# Mutating a minibinder against a bacterial UTP–glucose-1-phosphate uridylyltransferase

The surface covered here is a mixed one. Part of it is a loop rich in leucine, with proline and phenylalanine nearby. Beside it runs a helix that offers leucine, tyrosine and cysteine, along with an arginine, and a second arginine sits a little apart. A binder therefore meets greasy ground with positive charge at its edges.

The target is UTP–glucose-1-phosphate uridylyltransferase from a Deltaproteobacteria bacterium, an enzyme that makes UDP-glucose from UTP and glucose-1-phosphate. The sequence used may be one domain of it. The binder is a minibinder of 73 residues. Every structure, contact and outcome described below was computed; none was measured in a laboratory.

Target: MSTPLRKAVIPAAGKGTRLLPLTESFPKEMLSVRGHPMIYYTLREAVLSGVEEVYIVVSRRKGPLWRYLEGEWARDLEGQGGDLPRLELIEQPEPKGSGEALWRVRELVENGPFAWMMPDFVLFGDRPPLVQMLEAFGRYGADVVGLLEITKGRERLFGNVGLVKGEFLSEGVMVIKDLSGKAPGTLPMGGERVYKAVGRWILSPSIFPLLLQTRGKGEWDDTPALQELCRRQRVLGVLLKGEGFDVGNLAGYRAACLDGASGRC

Starting design: DDDDDDDIKELKMTFRYKKNGERNTFTLKLEVDEETEDEVIDLVLIFAKNFEKYLGVKFSYEEIKEEVKRLLK

Co-folded model of the target and the binder:
């Protein structure tokens, strides 16, 4: 009940091939969204959520991102209404997947709950995603994921992964029964309401054995471990208020740049 | 890539610029699936503006628009 969320992990070493200018020297996390680099929004969320330590998994091949994280981020975030967290850069020399990134930092976060935050999810609104999720975490003491309801016509703005089925425990809080994996194409839009897990999780260290158990032959992705987590224990989904974007997707990135700024990026 | 979707286009644009007295190039590669021509133009211009900020250079937006239209034919 009173366990604070003090630590966050951000994976930022991936190639992001569907979005990048597609050179390895210009990282997607530095692409501008409404006047700030993409990663700024993730770091701002950590500040506003009271996170004290942030571990960012990043490649030195992402020079502009590395330089931003060494100092410029602090100047961008001064005066945002909270203390700046201690930011520690963890090198992932090769893009080996988000599961490897999380596994790489396990000893830094295995002593309690932590946030797992994808930099290519951005939400605009009154309250940051983690702040909204902390209410359910504090009340119920379970691992939590942020959810969006995907309305008809917006399915192509998101990747086809993380579809959620479950039962609402209370207004805006769902007990997760199923979490889909990655699949080709756009999100399927059936006759029922469609809920998608976004890249915001509050996790306990119990994820780490599952990461190892679900490691496949290819790139080490985190999704199979998260699917297994949802099967083995109670995981709550919080329906996020605000306008959320998948800015690692071309359509989503364009929408995030144009909708909120009247065509400004 | 080859097995996923044969109808995904790849748009490849090379930008040439001069910095510190040396000629440089930058290649933008985008996978285009269901985007309209106008949506692709929007994306390329957004990326070009990002690169202007980081490279300290200026591109011709009219030339970019014309090249996108040519590549998508």

Most of the starting interface came from the binder's second helix. Its E39 and D42 formed salt bridges with the target's R156 and R254. Its L43, I46 and F47 lay against the target's L250, Y253 and neighboring residues. Further along, the side chain of N50 hydrogen-bonded to the backbone of the target's S32 and also to Y253, while F51 and Y54 met the target's F26.

Each round changed one or two binder residues in the incumbent, the best design so far. A mutant that scored better became the new incumbent; otherwise the incumbent stayed.

## Round 1: I46L

I46 is in the binder's second helix, where it touched the target's Y253, C257 and C265. The mutation to leucine kept the side chain greasy and the same size, but changed its shape.

The mutant was predicted to bind more tightly than the starting design, and it became the incumbent. L46 still packed against Y253 and C257 but no longer reached C265. Leucine's different branching may suit the first two residues better, though the contact list alone, one shorter than before, does not show why.

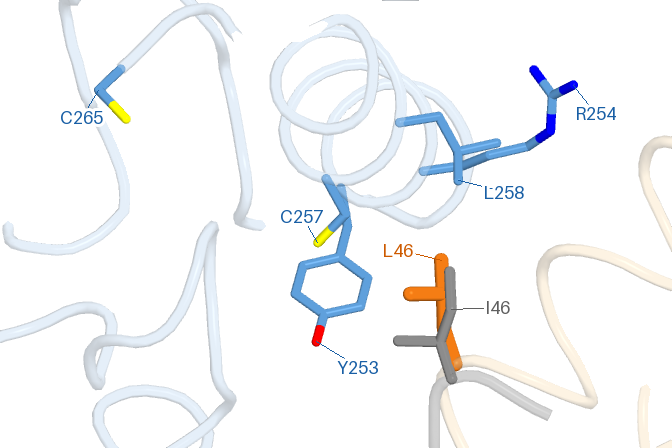
Close-up of I46L, with the old side chain in gray, the new one in orange and the target's Y253, R254, C257, L258 and C265 in blue. Only one of the repeated predictions is pictured each time, with dashes for its possible hydrogen bonds; the text goes by what most predictions agree on, which may be fewer bonds.

## Round 2: E39D + L46F

Both mutations fell in the second helix. E39 made a salt bridge with the target's R156 and lay along R254; aspartate keeps the charge on a shorter side chain. L46, fresh from the previous round, touched Y253 and C257, and phenylalanine is bulkier.

The pair was far inferior by the score, so the incumbent stayed. The model did not settle on a placement that could be trusted, which leaves no new contacts to read. A shorter acid or a bulkier ring could each be at fault, and this round cannot separate them.

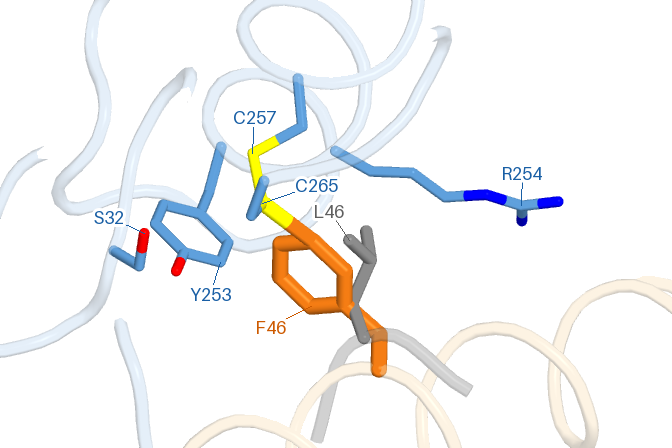
Close-up of L46F, with the target's S32, Y253, R254, C257 and C265.

## Round 3: K29E + L43F

K29, on the binder's second strand, made only a slight contact with the target's P21. L43, in the second helix, packed against L250 and R254. One mutation reversed a charge, and the other put an aromatic ring in place of leucine.

Together they were predicted to bind more weakly, and the incumbent was kept. The binder shifted on the target. E29 had no lasting contact, while F43 held on to L250 but exchanged R254 for Y253. The binder's N24 and F26 gained contacts with P21 and T17, and the backbone of T25 hydrogen-bonded to that of L20, but D42 lost its contact with L258. The larger ring may have fitted poorly, but this round alone cannot say which mutation did the damage.

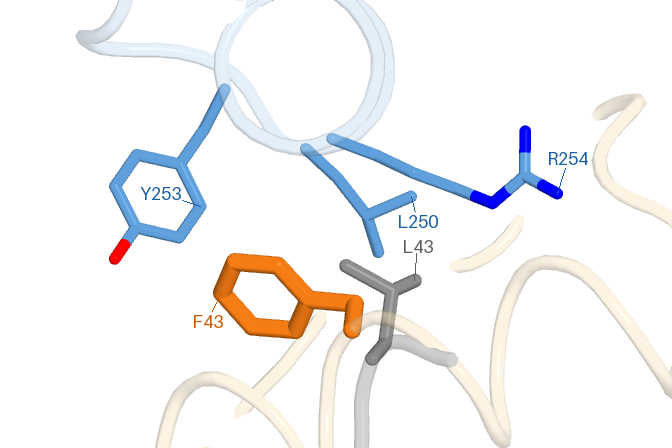
Close-up of L43F, with the target's L250, Y253 and R254.

## Round 4: E34Q

E34 is in the loop before the binder's second helix, and only grazed the target's R156. Glutamine is nearly the same size but carries no charge.

By the score, the change made essentially no difference, and the incumbent stayed. Q34 grazed R156 just as the glutamate had. With so light a contact, the lost charge probably had little to act on.

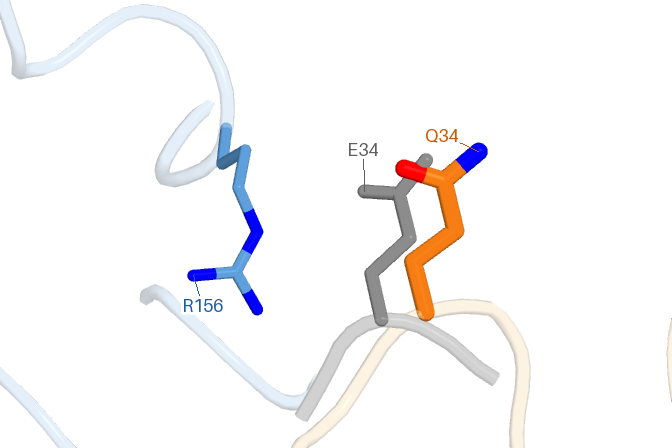
Close-up of E34Q, with the target's R156.

## Round 5: D42Y

D42, in the second helix, formed a salt bridge with the target's R254 and also lay against L258. Tyrosine replaced this small acid with a large, uncharged aromatic.

The mutant was predicted to bind far more weakly, and it was set aside. No reliable placement emerged, so the new contacts are unknown. A likely reason is the loss of the negative charge that had faced R254.

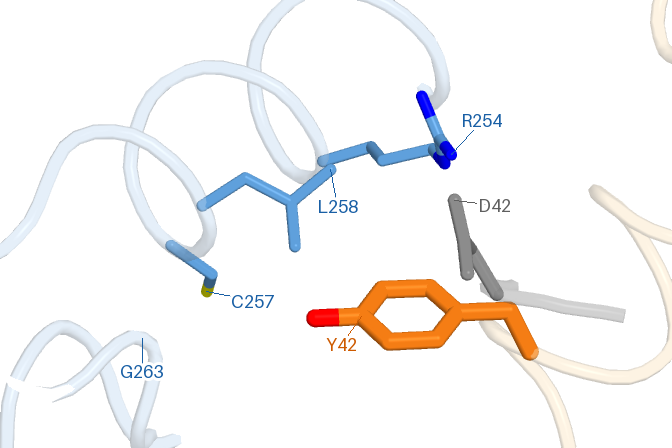
Close-up of D42Y, with the target's R254, C257, L258 and G263.

## Round 6: E39Y

This round returned to E39, with its salt bridge to the target's R156 and its packing on R254. Tyrosine is large enough to cover an arginine but has no negative charge.

The mutation was predicted to be harmful, and the incumbent stayed. Y39 still lay against R254, but the contact with R156 was gone. The missing charge pair is the probable cost.

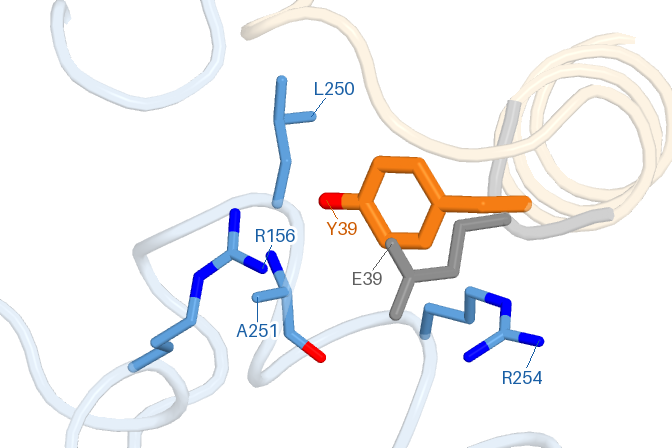
Close-up of E39Y, with the target's R156, L250, A251 and R254.

## Round 7: K29E

Here the charge reversal at K29 was tried alone. As before, the lysine on the second strand did little more than graze the target's P21.

On its own, K29E was superior by the score, and it became the incumbent. E29 itself made no steady contact, but the binder settled differently, and both F26 and F51 now packed against the target's L19. Those added greasy contacts may explain the gain. The result also recasts round 3: since K29E helped by itself, L43F was probably what made that pair worse.

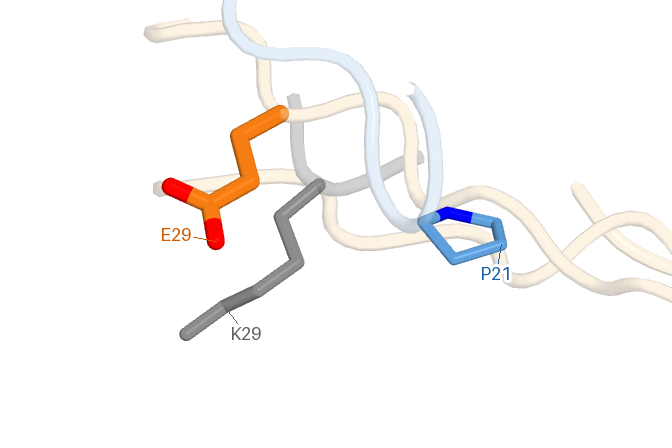
Close-up of K29E, with the target's P21.

## Round 8: L43P

L43 still packed against the target's L250 and R254 from the middle of the second helix. Proline is smaller, and its ring restricts the backbone.

The mutant was far inferior by the score, and the incumbent stayed. The model gave no dependable placement. Proline fits badly inside a helix, so the damage may have reached well beyond this one side chain.

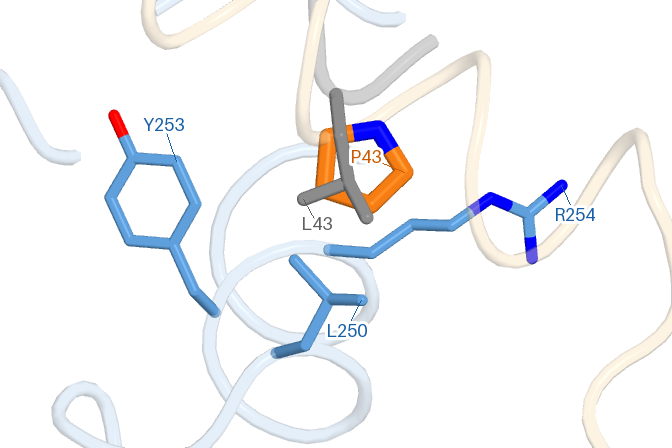
Close-up of L43P, with the target's L250, Y253 and R254.

## Round 9: D38E + V40T

These two residues are in the second helix, but neither had a steady contact with the target. D38E kept the acid and lengthened it; V40T exchanged a greasy side chain for a polar one of similar size.

The pair was predicted to bind more tightly and became the incumbent. E38 and T40 made no steady target contact either, and the binder's E34 even lost a salt bridge with R156. The contacts do not explain the improvement. It may come from within the binder, and the two mutations cannot be credited separately.

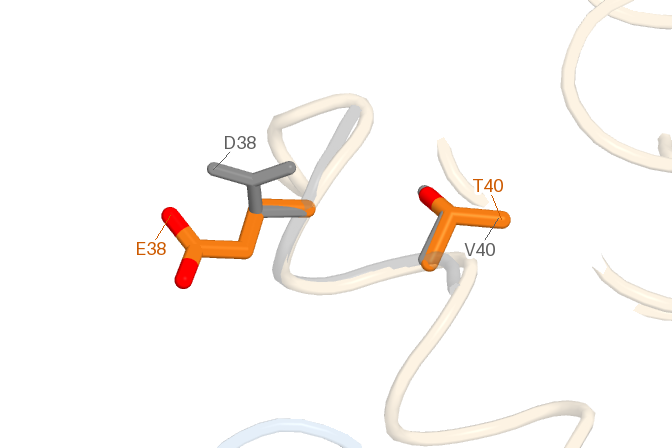
Close-up of D38E and V40T, with no target residue close enough to be drawn.

## Round 10: F26I

F26, on the binder's second strand, packed against the target's L19 and L20, and its backbone hydrogen-bonded to that of L20. Isoleucine is also greasy, but smaller and not aromatic.

The score hardly moved, and the incumbent was kept. That is surprising, because I26 had no steady contact with the target. Elsewhere, the binder's L30 gained a contact with L250 while its L55 lost one with L22. The exchange may have roughly balanced out.

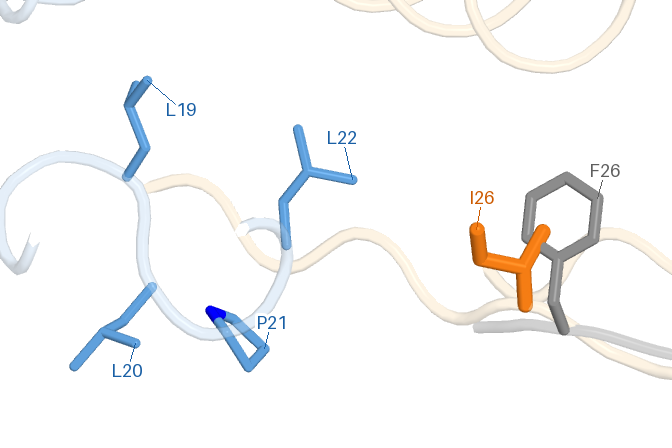
Close-up of F26I, with the target's L19, L20, P21 and L22.

## Round 11: E34M

E34, in the loop, was again only grazing the target's R156. Methionine is greasy and flexible, with no charge.

This mutant was predicted to bind more weakly, so the incumbent stayed. M34 did find new partners in L250 and A251, and the neighboring E35 packed against R156, but L43 lost its contact with R254. Lost charge is a poor explanation, because the uncharged glutamine of round 4 had been harmless. More likely, the greasy side chain disturbed the contacts around it.

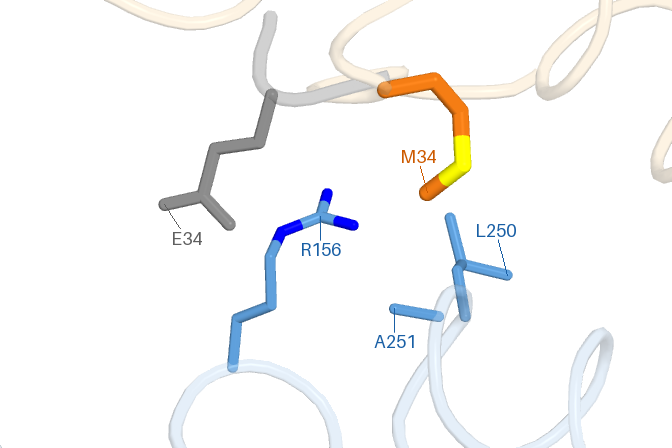
Close-up of E34M, with the target's R156, L250 and A251.

## Round 12: L11F

L11 is on the binder's first strand, without a steady target contact. Phenylalanine is a larger greasy residue.

The mutation was predicted to be harmless but no better, and the incumbent stayed. F11 did not touch the target either. L30 gained L250 and L55 lost L22, the same exchange seen with F26I, again with no clear effect on the score.

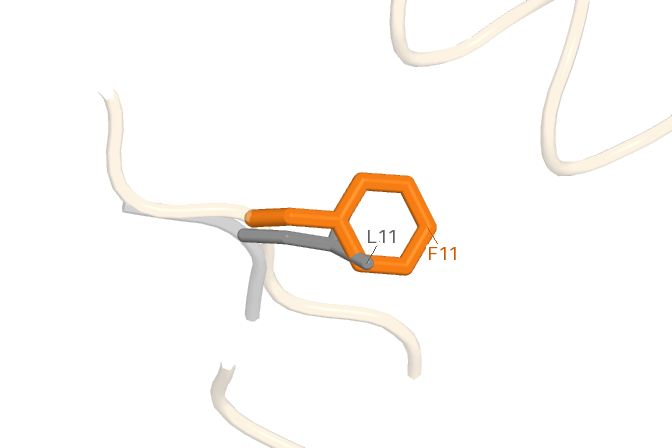
Close-up of L11F, with no target residue close enough to be drawn.

## Round 13: F26Y

F26 still had its packing on the target's L19 and L20 and its backbone hydrogen bond to L20. Tyrosine keeps the ring and adds a polar hydroxyl.

The mutant was inferior by the score, and the incumbent stayed. Y26 kept L19 but lost both contacts with L20. Lost contacts cannot be the whole story, since isoleucine lost even more here without a penalty. The added polarity beside greasy leucines is a possible cause.

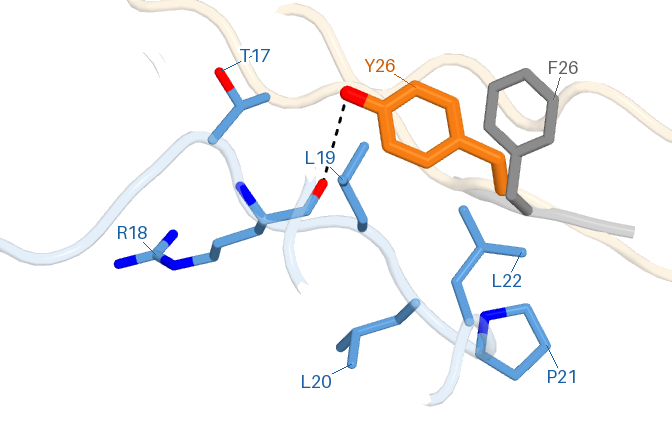
Close-up of F26Y, with the target's T17, R18, L19, L20, P21 and L22.

## Round 14: L30V + D42W

L30, on the second strand, lightly touched the target's L250. D42 kept its salt bridge with R254 and its packing on L258. Valine is slightly smaller than leucine; tryptophan is far larger than aspartate and uncharged.

The pair was predicted to bind far more weakly, and the incumbent stayed. Once more there was no trustworthy placement to examine. Losing the acid opposite R254 is the likelier cause, given D42Y, but L30V was never tested alone.

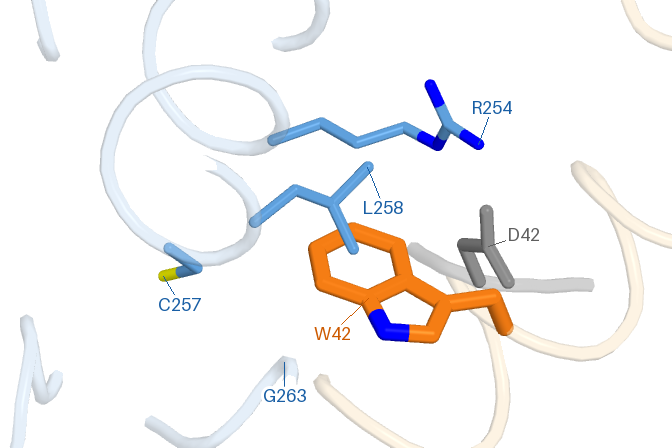
Close-up of D42W, with the target's R254, C257, L258 and G263.

## Round 15: Y17W + Y54K

Y17, on the first strand, just touched the target's L22. Y54, late in the second helix, packed against L22, F26 and P64. One mutation enlarged an aromatic ring; the other replaced a ring with a positively charged chain.

The double mutant was predicted to be harmful, and the incumbent stayed. W17 had no steady contact, and K54 kept only F26. The binder's F26 and T27 also lost their backbone hydrogen bonds to L20, and F51 lost L19. A charged lysine seems poorly suited to this greasy patch, though Y17W may share the blame.

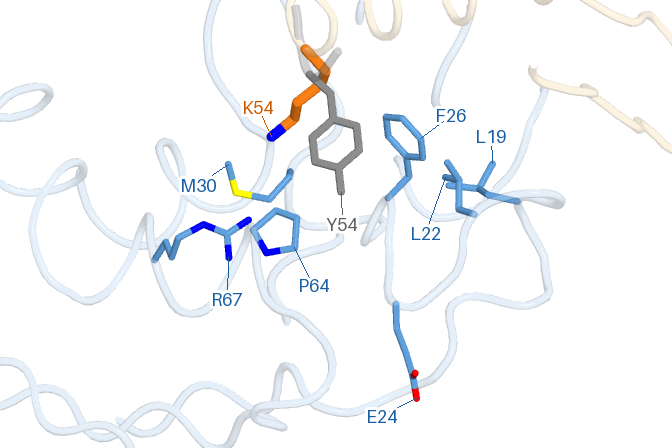
Close-up of Y54K, with the target's L19, L22, E24, F26, M30, P64 and R67.

## Round 16: F47V

F47, in the second helix, packed against the target's L31, L250 and Y253. Valine is greasy too, but much smaller and without a ring.

The mutant was far inferior by the score, and the incumbent stayed. The predicted placement was too uncertain to yield contacts. Valine is probably too small to fill the space between those three residues.

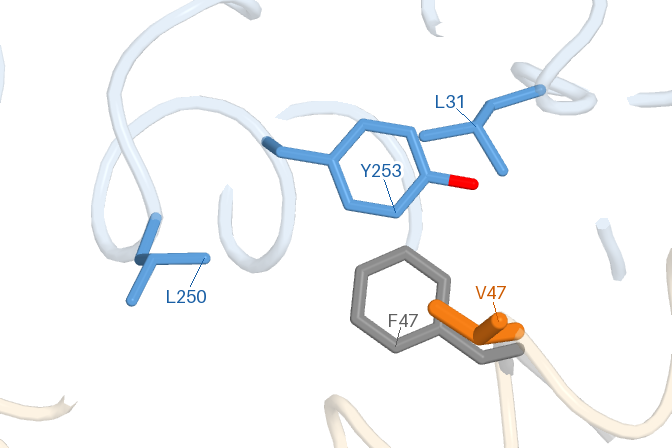
Close-up of F47V, with the target's L31, L250 and Y253.

## Round 17: L43V + Y54I

L43 packed against the target's L250 and R254, and Y54 against L22, F26 and P64. Both mutations kept a greasy side chain but made it smaller.

Together they were predicted to bind far more weakly, and the incumbent stayed. V43 kept R254 but lost L250, and I54 kept only F26. F47 also lost L250, although L30 gained it. Reduced greasy coverage is a fair reading, but the two mutations cannot be told apart.

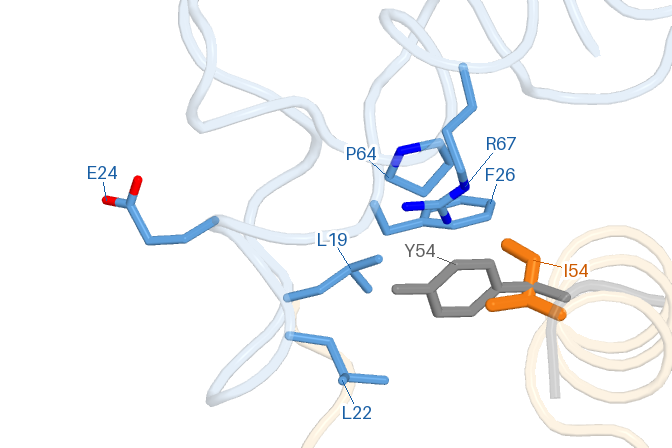
Close-up of Y54I, with the target's L19, L22, E24, F26, P64 and R67.

## Round 18: E35P

E35, in the loop just before the second helix, formed a salt bridge with the target's R156. Proline is uncharged and rigid.

The mutant was predicted to bind far more weakly, and the incumbent stayed. P35 had no steady contact with the target, and a new contact between L30 and L250 did not make up for it. Loss of the charge facing R156 is a likely reason.

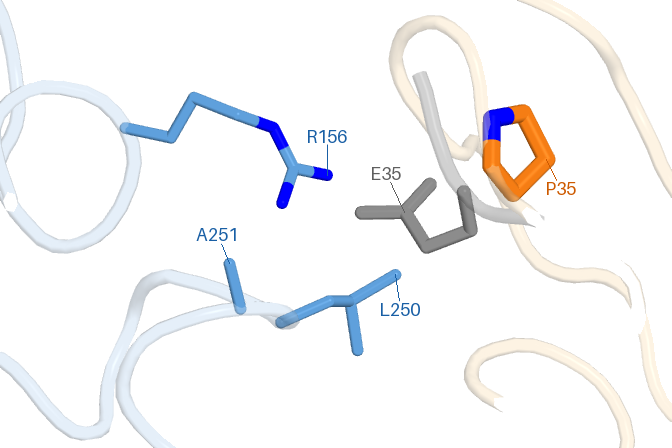
Close-up of E35P, with the target's R156, L250 and A251.

## The final design

The best design overall was the incumbent from round 9, carrying I46L, K29E, D38E and V40T. It was predicted to bind far more tightly than the starting design, with a confidently modeled interface.

Final design: DDDDDDDIKELKMTFRYKKNGERNTFTLELEVDEETEEETIDLVLLFAKNFEKYLGVKFSYEEIKEEVKRLLK

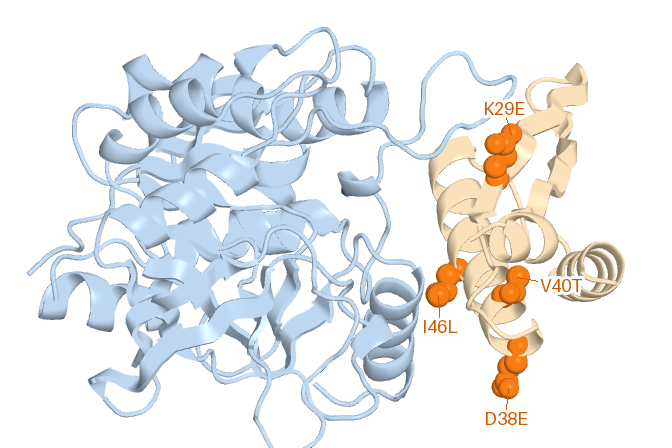
The whole final complex, with the target in pale blue, the binder in pale orange and the side chains that differ from the start as orange spheres.

## What this target wants from a binder

The predictions favor a helix with acids facing the target's arginines and greasy residues between them. At position 42, keep aspartate opposite R254: tyrosine scored far worse, as did tryptophan alongside L30V. At 39, glutamate is favored for reaching R156, and tyrosine was worse; aspartate is doubtful, having been tried only with L46F. At 35, an acid facing R156 is preferred to proline. Position 34 is more tolerant, accepting glutamine but not methionine.

For the greasy center, the predictions favor leucine at 43. Phenylalanine appeared too large and proline was far worse, while valine was tested only alongside Y54I. Leucine is preferred to isoleucine at 46, and phenylalanine to valine at 47. At 54, tyrosine covers L22, F26 and P64; lysine and isoleucine each covered less, but both arrived with a second mutation. Position 26 accepts phenylalanine or isoleucine, while tyrosine was worse.

N50 was never mutated, but its hydrogen bonds to S32 and Y253 in the final model are a reason to keep it.

Two cautions remain. A new contact is not always a gain, as E34M showed. And residues that do not touch the target can still matter: K29E, and D38E with V40T, improved the prediction without any steady contact of their own.